# Shaping a minibinder to the surface of a bacterial esterase

The target is pimeloyl-ACP methyl ester carboxylesterase from Sphingobacterium, a type of enzyme involved in making biotin. The binder is a helical miniprotein of 66 residues.

Target sequence: MDTIYVFSGLGADRRVFENLDFSGMQVVYVDWLKPRPAEALESYVFRLAEHYQIPKQGANVLGLSFGGMCIAELSKYYDFKKTILISSAKTKDELPKVLGVSKFLSLHKLFAGNQPRFANSKVLYWLFGLKSDEEQFLFDTMLADSDPDFQKWAIDKIVNWENSHVPVNCLHIHGDKDRLIPIQNVDYTIRIKGGGHFMVWNKAAELNYPIRNFLL

Starting binder sequence: MDFLEDFTDDELIDLYADLREDPRPPARRKYYRNPDGRWEKNPEAPSYLRLLKAILDELRRRRRRR

This is the structural model for those sequences.
């Protein structure tokens, strides 16, 4: 039975993957550790990988958003068997240059409210493509449970990301309505029509077949 | 609402359109009637309406600067 290590995204946790079908796999959910003060992304991802005992060779990995960027960093030193990226980027060139910096800084401002104001929530729902009450409730719950220090640290790492290494054997699934990482800069394997940043949950049915097919 | 500065004209237009098509009713009503029979302010309406107006004001400011 093969193992897959699953990395969530900014403001998210393992619950975001609840609609994905990992049948036939042993799943290890990589929960975020608290970053050290001013910790470099490379140092953090090594510490995270050692904490979860991710093998340096032959591991299967799946990453959502920031989690996929962490996987791309690790791939400089880890020989992953199969890599799946969802709503993510492999290199700095796949992130938007001017407005990507602004949007991620806007996330910090929108997240910084101690309680979600309705106006801030509406902007976040639009940004992440959250339509139903169910997915909006899940998003709000995960964000409320997340560590604001981790979010601030992670946004800084996204804004200043310099990686140019491309993971080998990579299935990169991206939505053409992703407002955080616009698809035009992404060298994707599979485009999901109408998919937003949260498609891992709200379009999981369209993701399950290509993911299972790639893993088996 | 200074975070609006971080979005393009096209993004602000898209956000405005999305907000206008949102079917959630309390955002547009200023008051609702509570079980005690008293009128209370809708806590969503002032914030939501302010966001709609702020987007339009920002787009108008950008047009004036051209």
């Amino acid at each position: 039975m093969d193992t897959i290590y699953v990395f969530s995204g900014l403001g998210a946790d393992r619950r975001v993957f609840e609609n994905l079908d990992f049948s036939g796999m042993q799943v290890v959910y990589v929960d975020w550790l608290k970053p050290r003060p001013a910790e470099a992304l490379e140092s953090y991802v090594f510490r995270l990988a050692e904490h979860y005992q991710i093998p340096k060779q032959g591991a299967n990995v799946l990453g959502l958003s920031f989690g996929g960027m962490c996987i791309a960093e690790l791939s400089k030193y880890y020989d992953f068997k199969k890599t799946i990226l969802i709503s993510s980027a492999k290199t700095k060139d796949e992130l938007p240059k001017v407005l990507g910096v602004s949007k991620f800084l806007s996330l910090h401002k929108l997240f910084a409210g101690n309680q979600p104001r309705f106006a801030n929530s509406k902007v976040l729902y639009w940004l992440f493509g959250l339509k139903s009450d169910e997915e909006q409730f899940l998003f709000d719950t995960m964000l409320a449970d997340s560590d604001p220090d981790f979010q601030k640290w992670a946004i800084d790492k996204i804004v200043n990301w310099e990686n140019s290494h491309v993971p080998v054997n990579c299935l990169h699934i991206h939505g053409d309505k992703d407002r955080l990482i616009p698809i035009q800069n992404v060298d994707y394997t599979i485009r999901i029509k109408g998919g937003g940043h949260f498609m891992v949950w709200n379009k999981a049915a369209e993701l399950n077949y290509p993911i299972r097919n790639f893993l088996l | 609402m200074d975070f609006l500065e971080d979005f393009t004209d096209d993004e602000l237009i898209d956000l405005y359109a999305d907000l206008r098509e949102d079917p959630r009713p309390p955002a547009r009503r200023k008051y609702y009637r509570n079980p005690d029979g008293r009128w209370e302010k809708n806590p969503e309406a002032p914030s939501y309406l302010r966001l709609l107006k702020a987007i339009l004001d920002e787009l108008r400011r950008r047009r004036r600067r051209r």

The site is mostly helical. On the target, one stretch runs from S102 to L110 and includes K103 and K109, while another runs from F118 to L127 and includes K122, V123 and W126. The target's K131, D133, Q136 and R179 add further polar groups.

All structures and effects on binding described here come from computer prediction, not from experiments. Each step mutates the best design so far and is judged against it.

## The contacts around the target's K103, K122 and W126

Step 1 changes E to I at position 11, in the binder's second helix, and the design ranks worse. The binder's E11 forms a salt bridge with the target's K103 and rests against its W126. With isoleucine, the model cannot place the binder reliably. A hydrocarbon side chain cannot pair with lysine, so the lost charge is a likely cause.

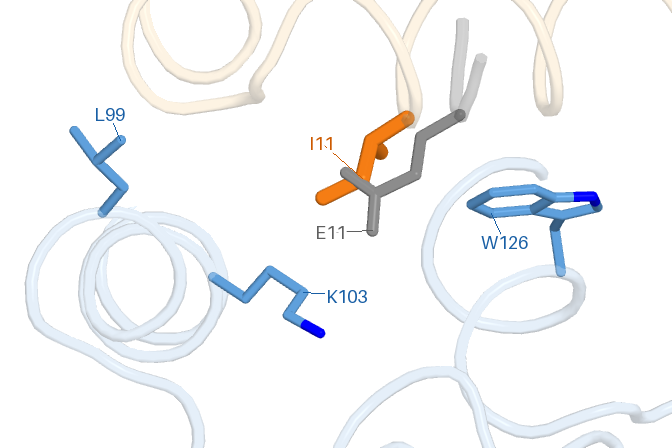
E to I at position 11 near the target's L99, K103 and W126, with the old side chain gray, the new one orange and target residues blue. Here and below, any dashes link polar atoms that lie close in one sampled model; the text follows the consensus of the predictions, so the two can differ.

Step 2 combines L to V at position 15, L to M at position 19, R to Q at position 24 and S to I at position 47, and it underperforms badly in silico. Beforehand, the binder's L15 lies against the target's V123 and W126, and L19 against the target's K122. The binder's R24 hydrogen-bonds to the target's Q136, while its S47 only grazes the target's A119. The mutant has no dependable placement, and no single mutation can be blamed.

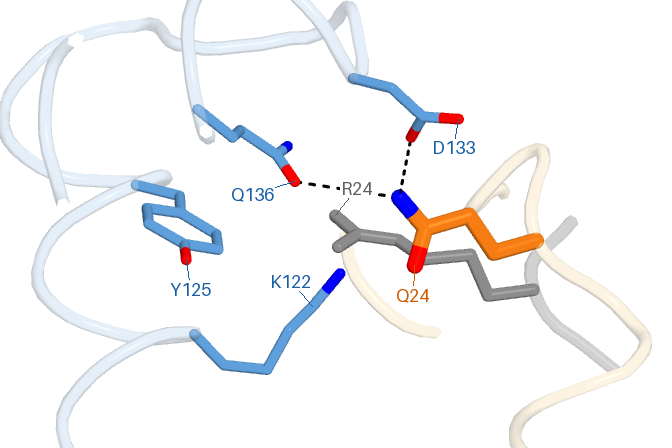
R to Q at position 24, with the target's K122, Y125, D133 and Q136.

Step 3 makes F to L at position 3, D to Q at position 6, D to R at position 22 and L to E at position 51. The result ranks worse, and its position on the target is uncertain. The binder's F3 and L51 originally share the target's V123, and its D6 and D22 pair with the target's K109 and K122, respectively. Removing two acids and putting a charge at a hydrophobic contact could each be costly, but their effects are not separated.

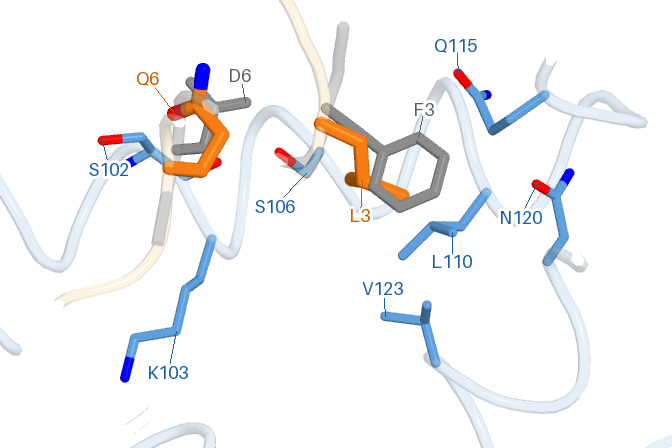
F to L at position 3 and D to Q at position 6, with target residues including S102, S106, L110 and V123.

In step 4, D to N at position 14 is computed to be unfavorable. The binder's D14, in the second helix, lies against the target's W126, hydrogen-bonds to it and forms a salt bridge with the target's R179. Asparagine keeps only a faint contact with the tryptophan. The binder's D18 picks up both polar interactions, apparently without making up the loss. Because asparagine is nearly the same shape as aspartate, charge is probably what matters.

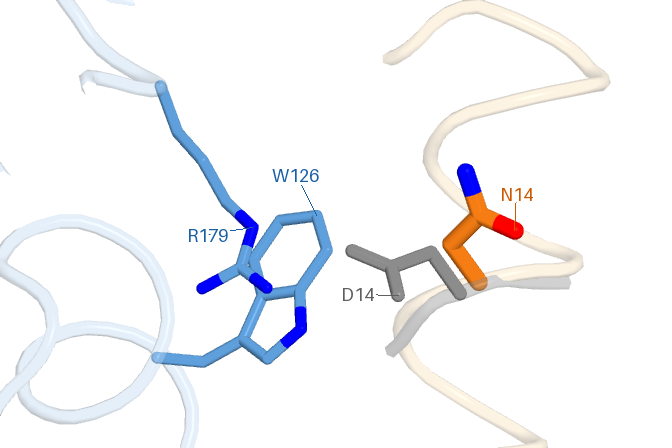
D to N at position 14, beside the target's W126 and R179.

Step 5, L to F at position 19, also in the second helix, underperforms in silico. Leucine touches the target's K122, and phenylalanine reaches both that lysine and V123. The added contact does not explain the decline, though a rigid ring may fit less comfortably here than leucine does.

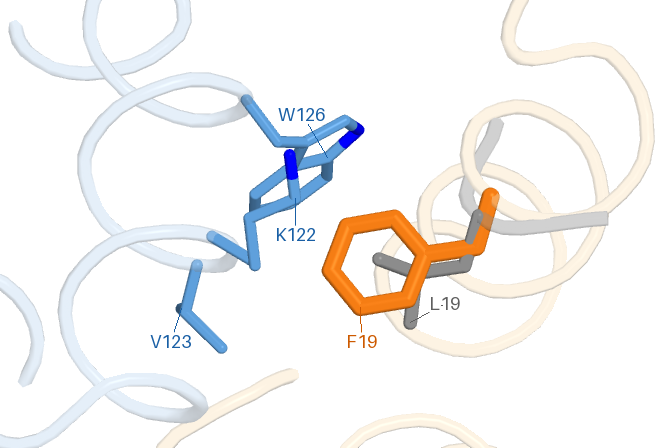
L to F at position 19, with the target's K122, V123 and W126.

Step 6 brings together D to Q at position 6, L to W at position 15, L to W at position 19 and R to H at position 24, and it ranks far worse. No trustworthy arrangement of the complex emerges. Two tryptophans a helical turn apart might crowd the target's K122, V123 and W126. However, the binder also gives up the acid that pairs with the target's K109, so the cause remains open.

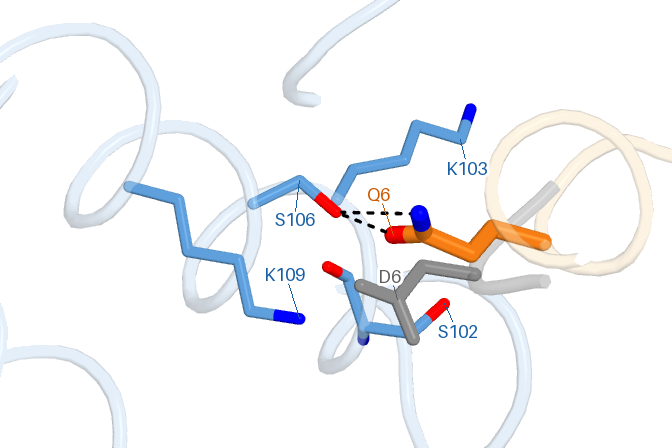
D to Q at position 6, with the target's S102, K103, S106 and K109.

With L to F at position 15, step 7 ranks about the same. Phenylalanine keeps the leucine's contacts with the target's V123 and W126 and extends to its K122. This hydrophobic spot seems to have room for a ring without rewarding it, and the binder keeps its leucine.

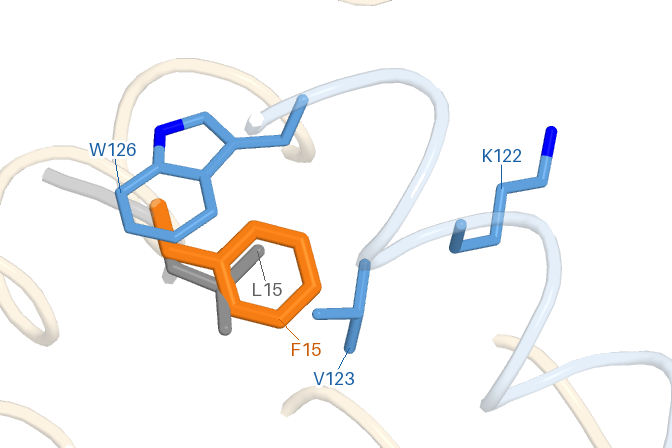
L to F at position 15, against the target's K122, V123 and W126.

Step 8 changes Y to W at position 48, in the third helix, and is computed to be roughly neutral. Tyrosine rests on the target's K122, whereas tryptophan only brushes that residue and F118. The larger ring appears to be tolerated, but it is not carried forward.

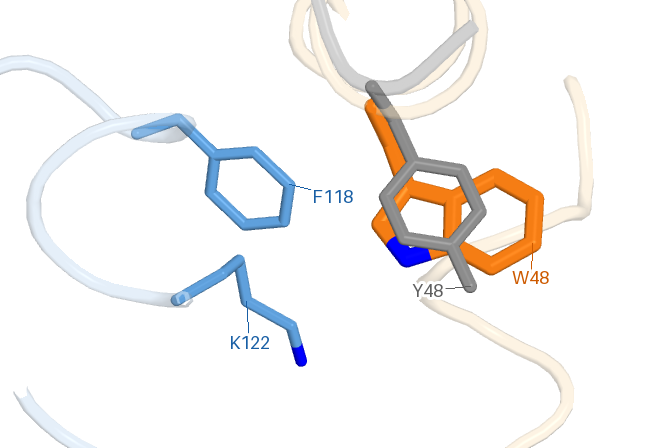
Y to W at position 48, near the target's F118 and K122.

Step 9, E to D at position 11, outperforms the starting design in silico and becomes the best design so far. Aspartate retains the salt bridge to the target's K103 and the contact with its W126. Elsewhere, the binder's F3 now meets the target's K109, and its Y48 meets the target's F118. The shorter acid may let the binder settle a little differently while preserving the charge pair that isoleucine cannot make.

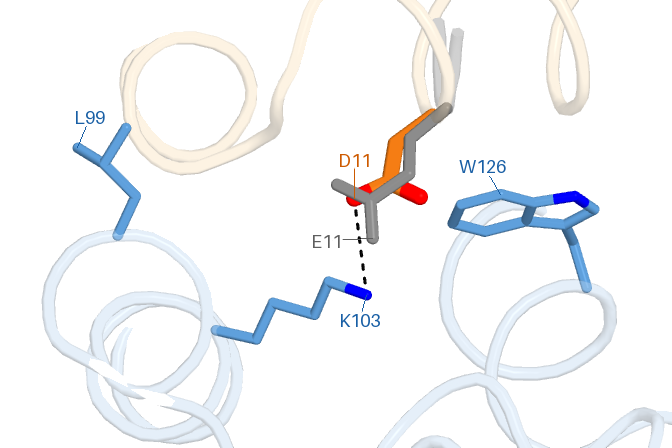
E to D at position 11, with the target's L99, K103 and W126.

## The binder's first helix and the edges of the interface

Step 10 makes D to F at position 6, P to Y at position 26, P to E at position 35 and E to N at position 44. It ranks better, and all four mutations are carried forward. In the first helix, the binder's F6 lies along the target's S102, L105, S106 and K109 and keeps the backbone hydrogen bond to S102. The old salt bridge to the target's K109 disappears, but the binder's D2 supplies a new one.

In the binder's loops, Y26 gains a hydrogen bond to the target's D133, while E35, like the proline before it, makes no lasting contact. The binder's N44 touches the target's F118 as glutamate did. The broader nonpolar contact and the new hydrogen bond are plausible contributors, but the credit belongs to the set.

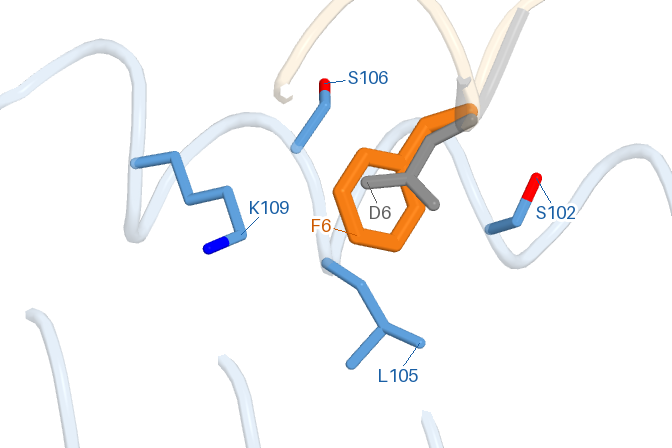
D to F at position 6, along the target's S102, L105, S106 and K109.

Step 11 tries F to N at position 6, D to F at position 11, L to F at position 15 and S to R at position 47, and is computed to be strongly unfavorable. The model finds no convincing way to seat this binder. It lacks the ring beside the target's L105 and the acid facing its K103, and has a long, charged side chain where serine touched the target's F118. Phenylalanine at position 15 was neutral alone, which makes the other mutations likelier suspects.

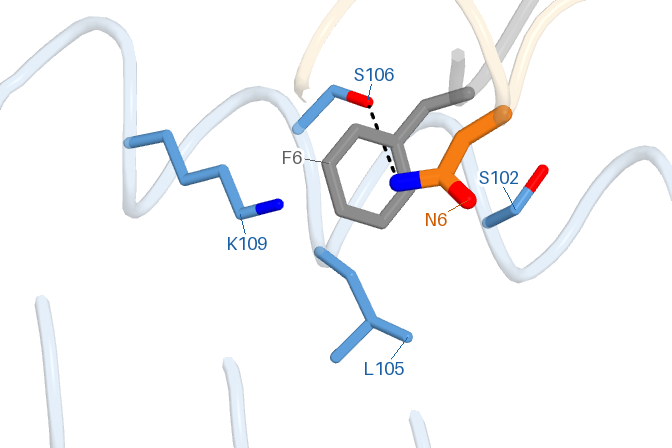
F to N at position 6, with the target's S102, L105, S106 and K109.

In step 12, A to Y at position 45 outperforms the best design so far in silico and replaces it. Neither side chain at this third-helix position makes steady contact with the target. The binder's R24 gains a hydrogen bond to the backbone of the target's K131, while its Y48 loses touch with the target's K122. Any benefit is probably indirect, perhaps through the binder's own fold.

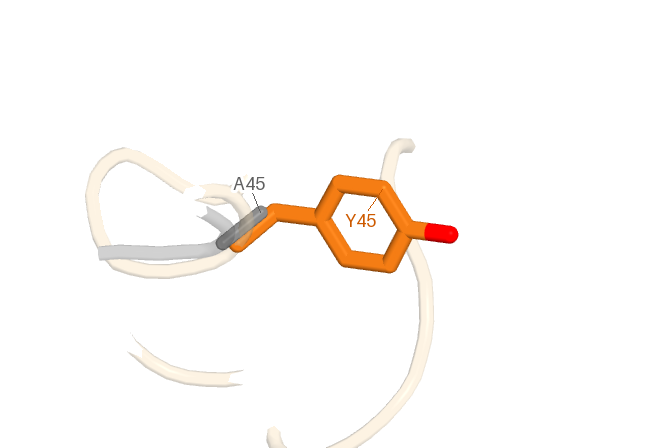
A to Y at position 45, with no target residue close enough to be drawn.

Step 13 combines F to W at position 7, D to Q at position 11, R to D at position 24 and Y to R at position 48. It ranks much worse, with the binder's placement left in doubt. Beforehand, the binder's F7 nestles among the target's K103, S106, V123, W126 and L127, where tryptophan may be too large. The binder's R24 pairs with the target's D133, which aspartate would tend to repel. The acid facing the target's K103 and the ring against its F118 also go, so there are several possible causes.

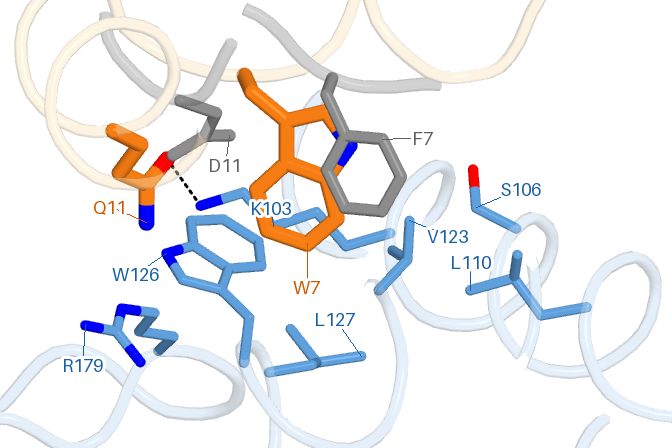
F to W at position 7 and D to Q at position 11, with target residues including K103, V123, W126 and L127.

## The binder's second and third helices

Step 14, L to H at position 19, underperforms by a wide margin in silico. Histidine still touches the target's K122, but the binder's F3 loses the target's A119 and N120, and its R24 loses the bond to the target's K131 backbone. Together with the phenylalanine result, this suggests that an aliphatic side chain suits the hydrocarbon stem of that lysine better than a ring, especially a polar ring.

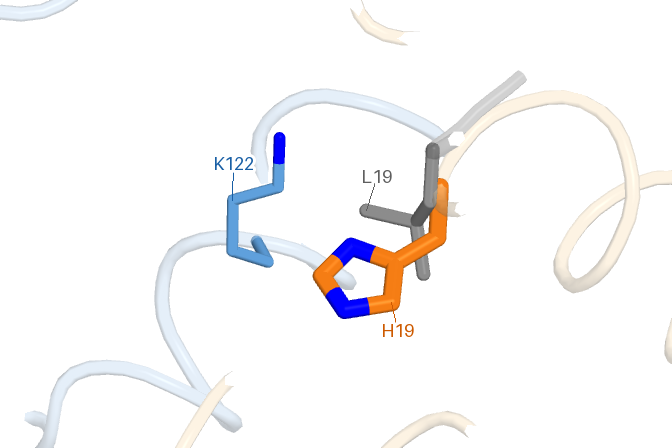
L to H at position 19, beside the target's K122.

S to W at position 47, in step 15, is computed to be highly unfavorable. Serine sits against the target's F118, whereas tryptophan contacts its Q115 and A119 and hydrogen-bonds to Q115. The whole binder shifts, and although its F6 and D11 gain contacts, its D2 loses the salt bridge to the target's K109. The bulky ring probably cannot fit without displacing the rest of the interface.

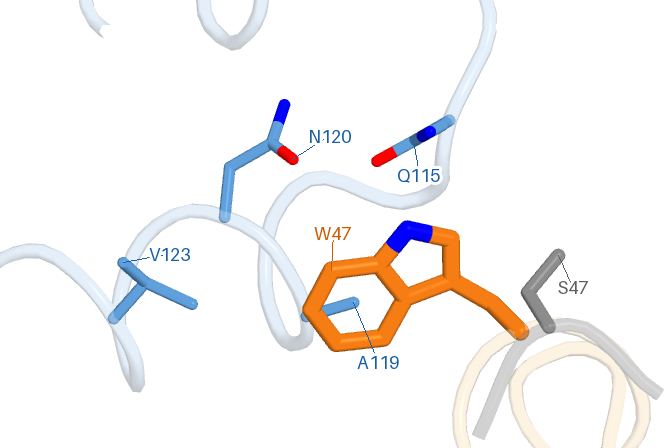
S to W at position 47, with the old binder laid onto the new pose and the target's Q115, A119, N120 and V123 drawn.

Step 16 changes Y to K at position 48 and ranks far worse. Lysine still reaches the target's F118, but the binder's M1 and F3 lose the target's A119, and F3 also loses the target's N120. Since tryptophan was tolerated here, an aromatic ring may help seat the third helix. Another positive charge near the target's K122 may also be unwelcome.

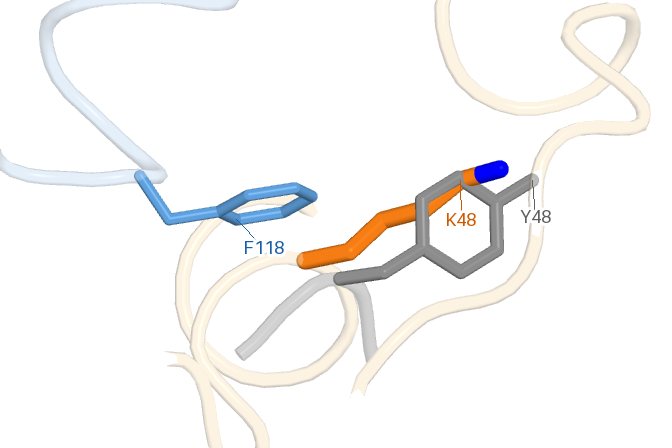
Y to K at position 48, next to the target's F118.

Step 17, L to M at position 15, performs on a par with the best design so far in silico and is not kept. Methionine covers the target's V123 and W126 just as leucine does. As with phenylalanine, the position appears to accept a different hydrophobic shape without benefiting.

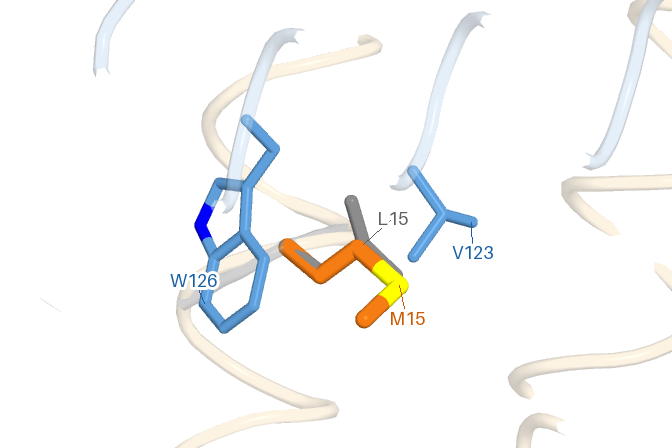
L to M at position 15, against the target's V123 and W126.

In step 18, D to E at position 11 restores the original residue and ranks worse. Both acids pair with the target's K103 and touch its W126, so the contacts alone do not explain the difference. The result agrees with step 9, however, showing a computed preference for the shorter acid in two sequence backgrounds.

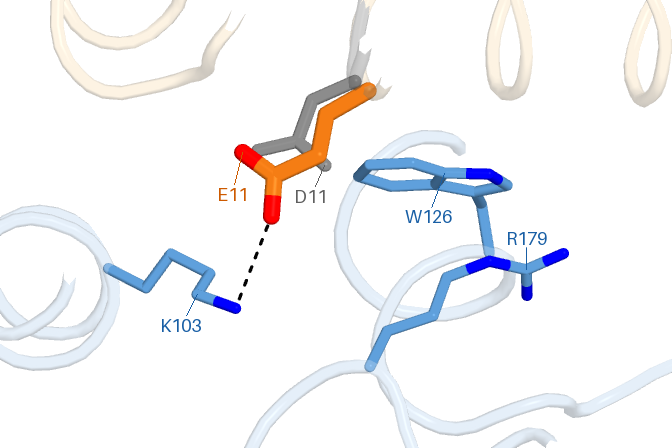
D to E at position 11, with the target's K103, W126 and R179.

## What this target wants from a binder

The best design overall comes from step 12. It ranks far better than the start, and its interface is predicted with confidence. It carries D to F at position 6, E to D at position 11, P to Y at position 26, P to E at position 35, E to N at position 44 and A to Y at position 45.

Final binder sequence: MDFLEFFTDDDLIDLYADLREDPRPYARRKYYRNEDGRWEKNPNYPSYLRLLKAILDELRRRRRRR

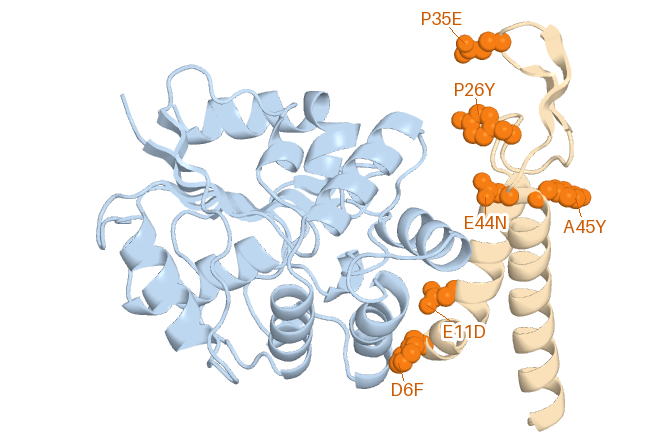
The whole final complex, with the target pale blue, the binder pale orange and side chains that differ from the start shown as orange spheres.

The predictions favor a hydrophobic center bordered by acids. The binder's F3, F7 and L15 gather around the target's V123, with F7 and L15 also covering the target's W126. Position 15 accepts leucine, methionine or phenylalanine. Position 19 prefers leucine to either ring tried alone, and position 48 does well with a large aromatic side chain near the target's F118.

For charge, the clearest preferences are aspartate at position 11, facing the target's K103, and aspartate at position 14, facing its W126 and R179. In the final model, the binder's D2 and D18 also pair with the target's K109 and K131, and its R24 and Y26 engage the target's D133. The binder's F6 and Y26 are supported only as part of a group of mutations, and its Y45 seems to help indirectly.

The predictions argue against removing the charge at position 11 or 14, placing phenylalanine or histidine at position 19, replacing the small serine at position 47 with tryptophan, or putting lysine at position 48.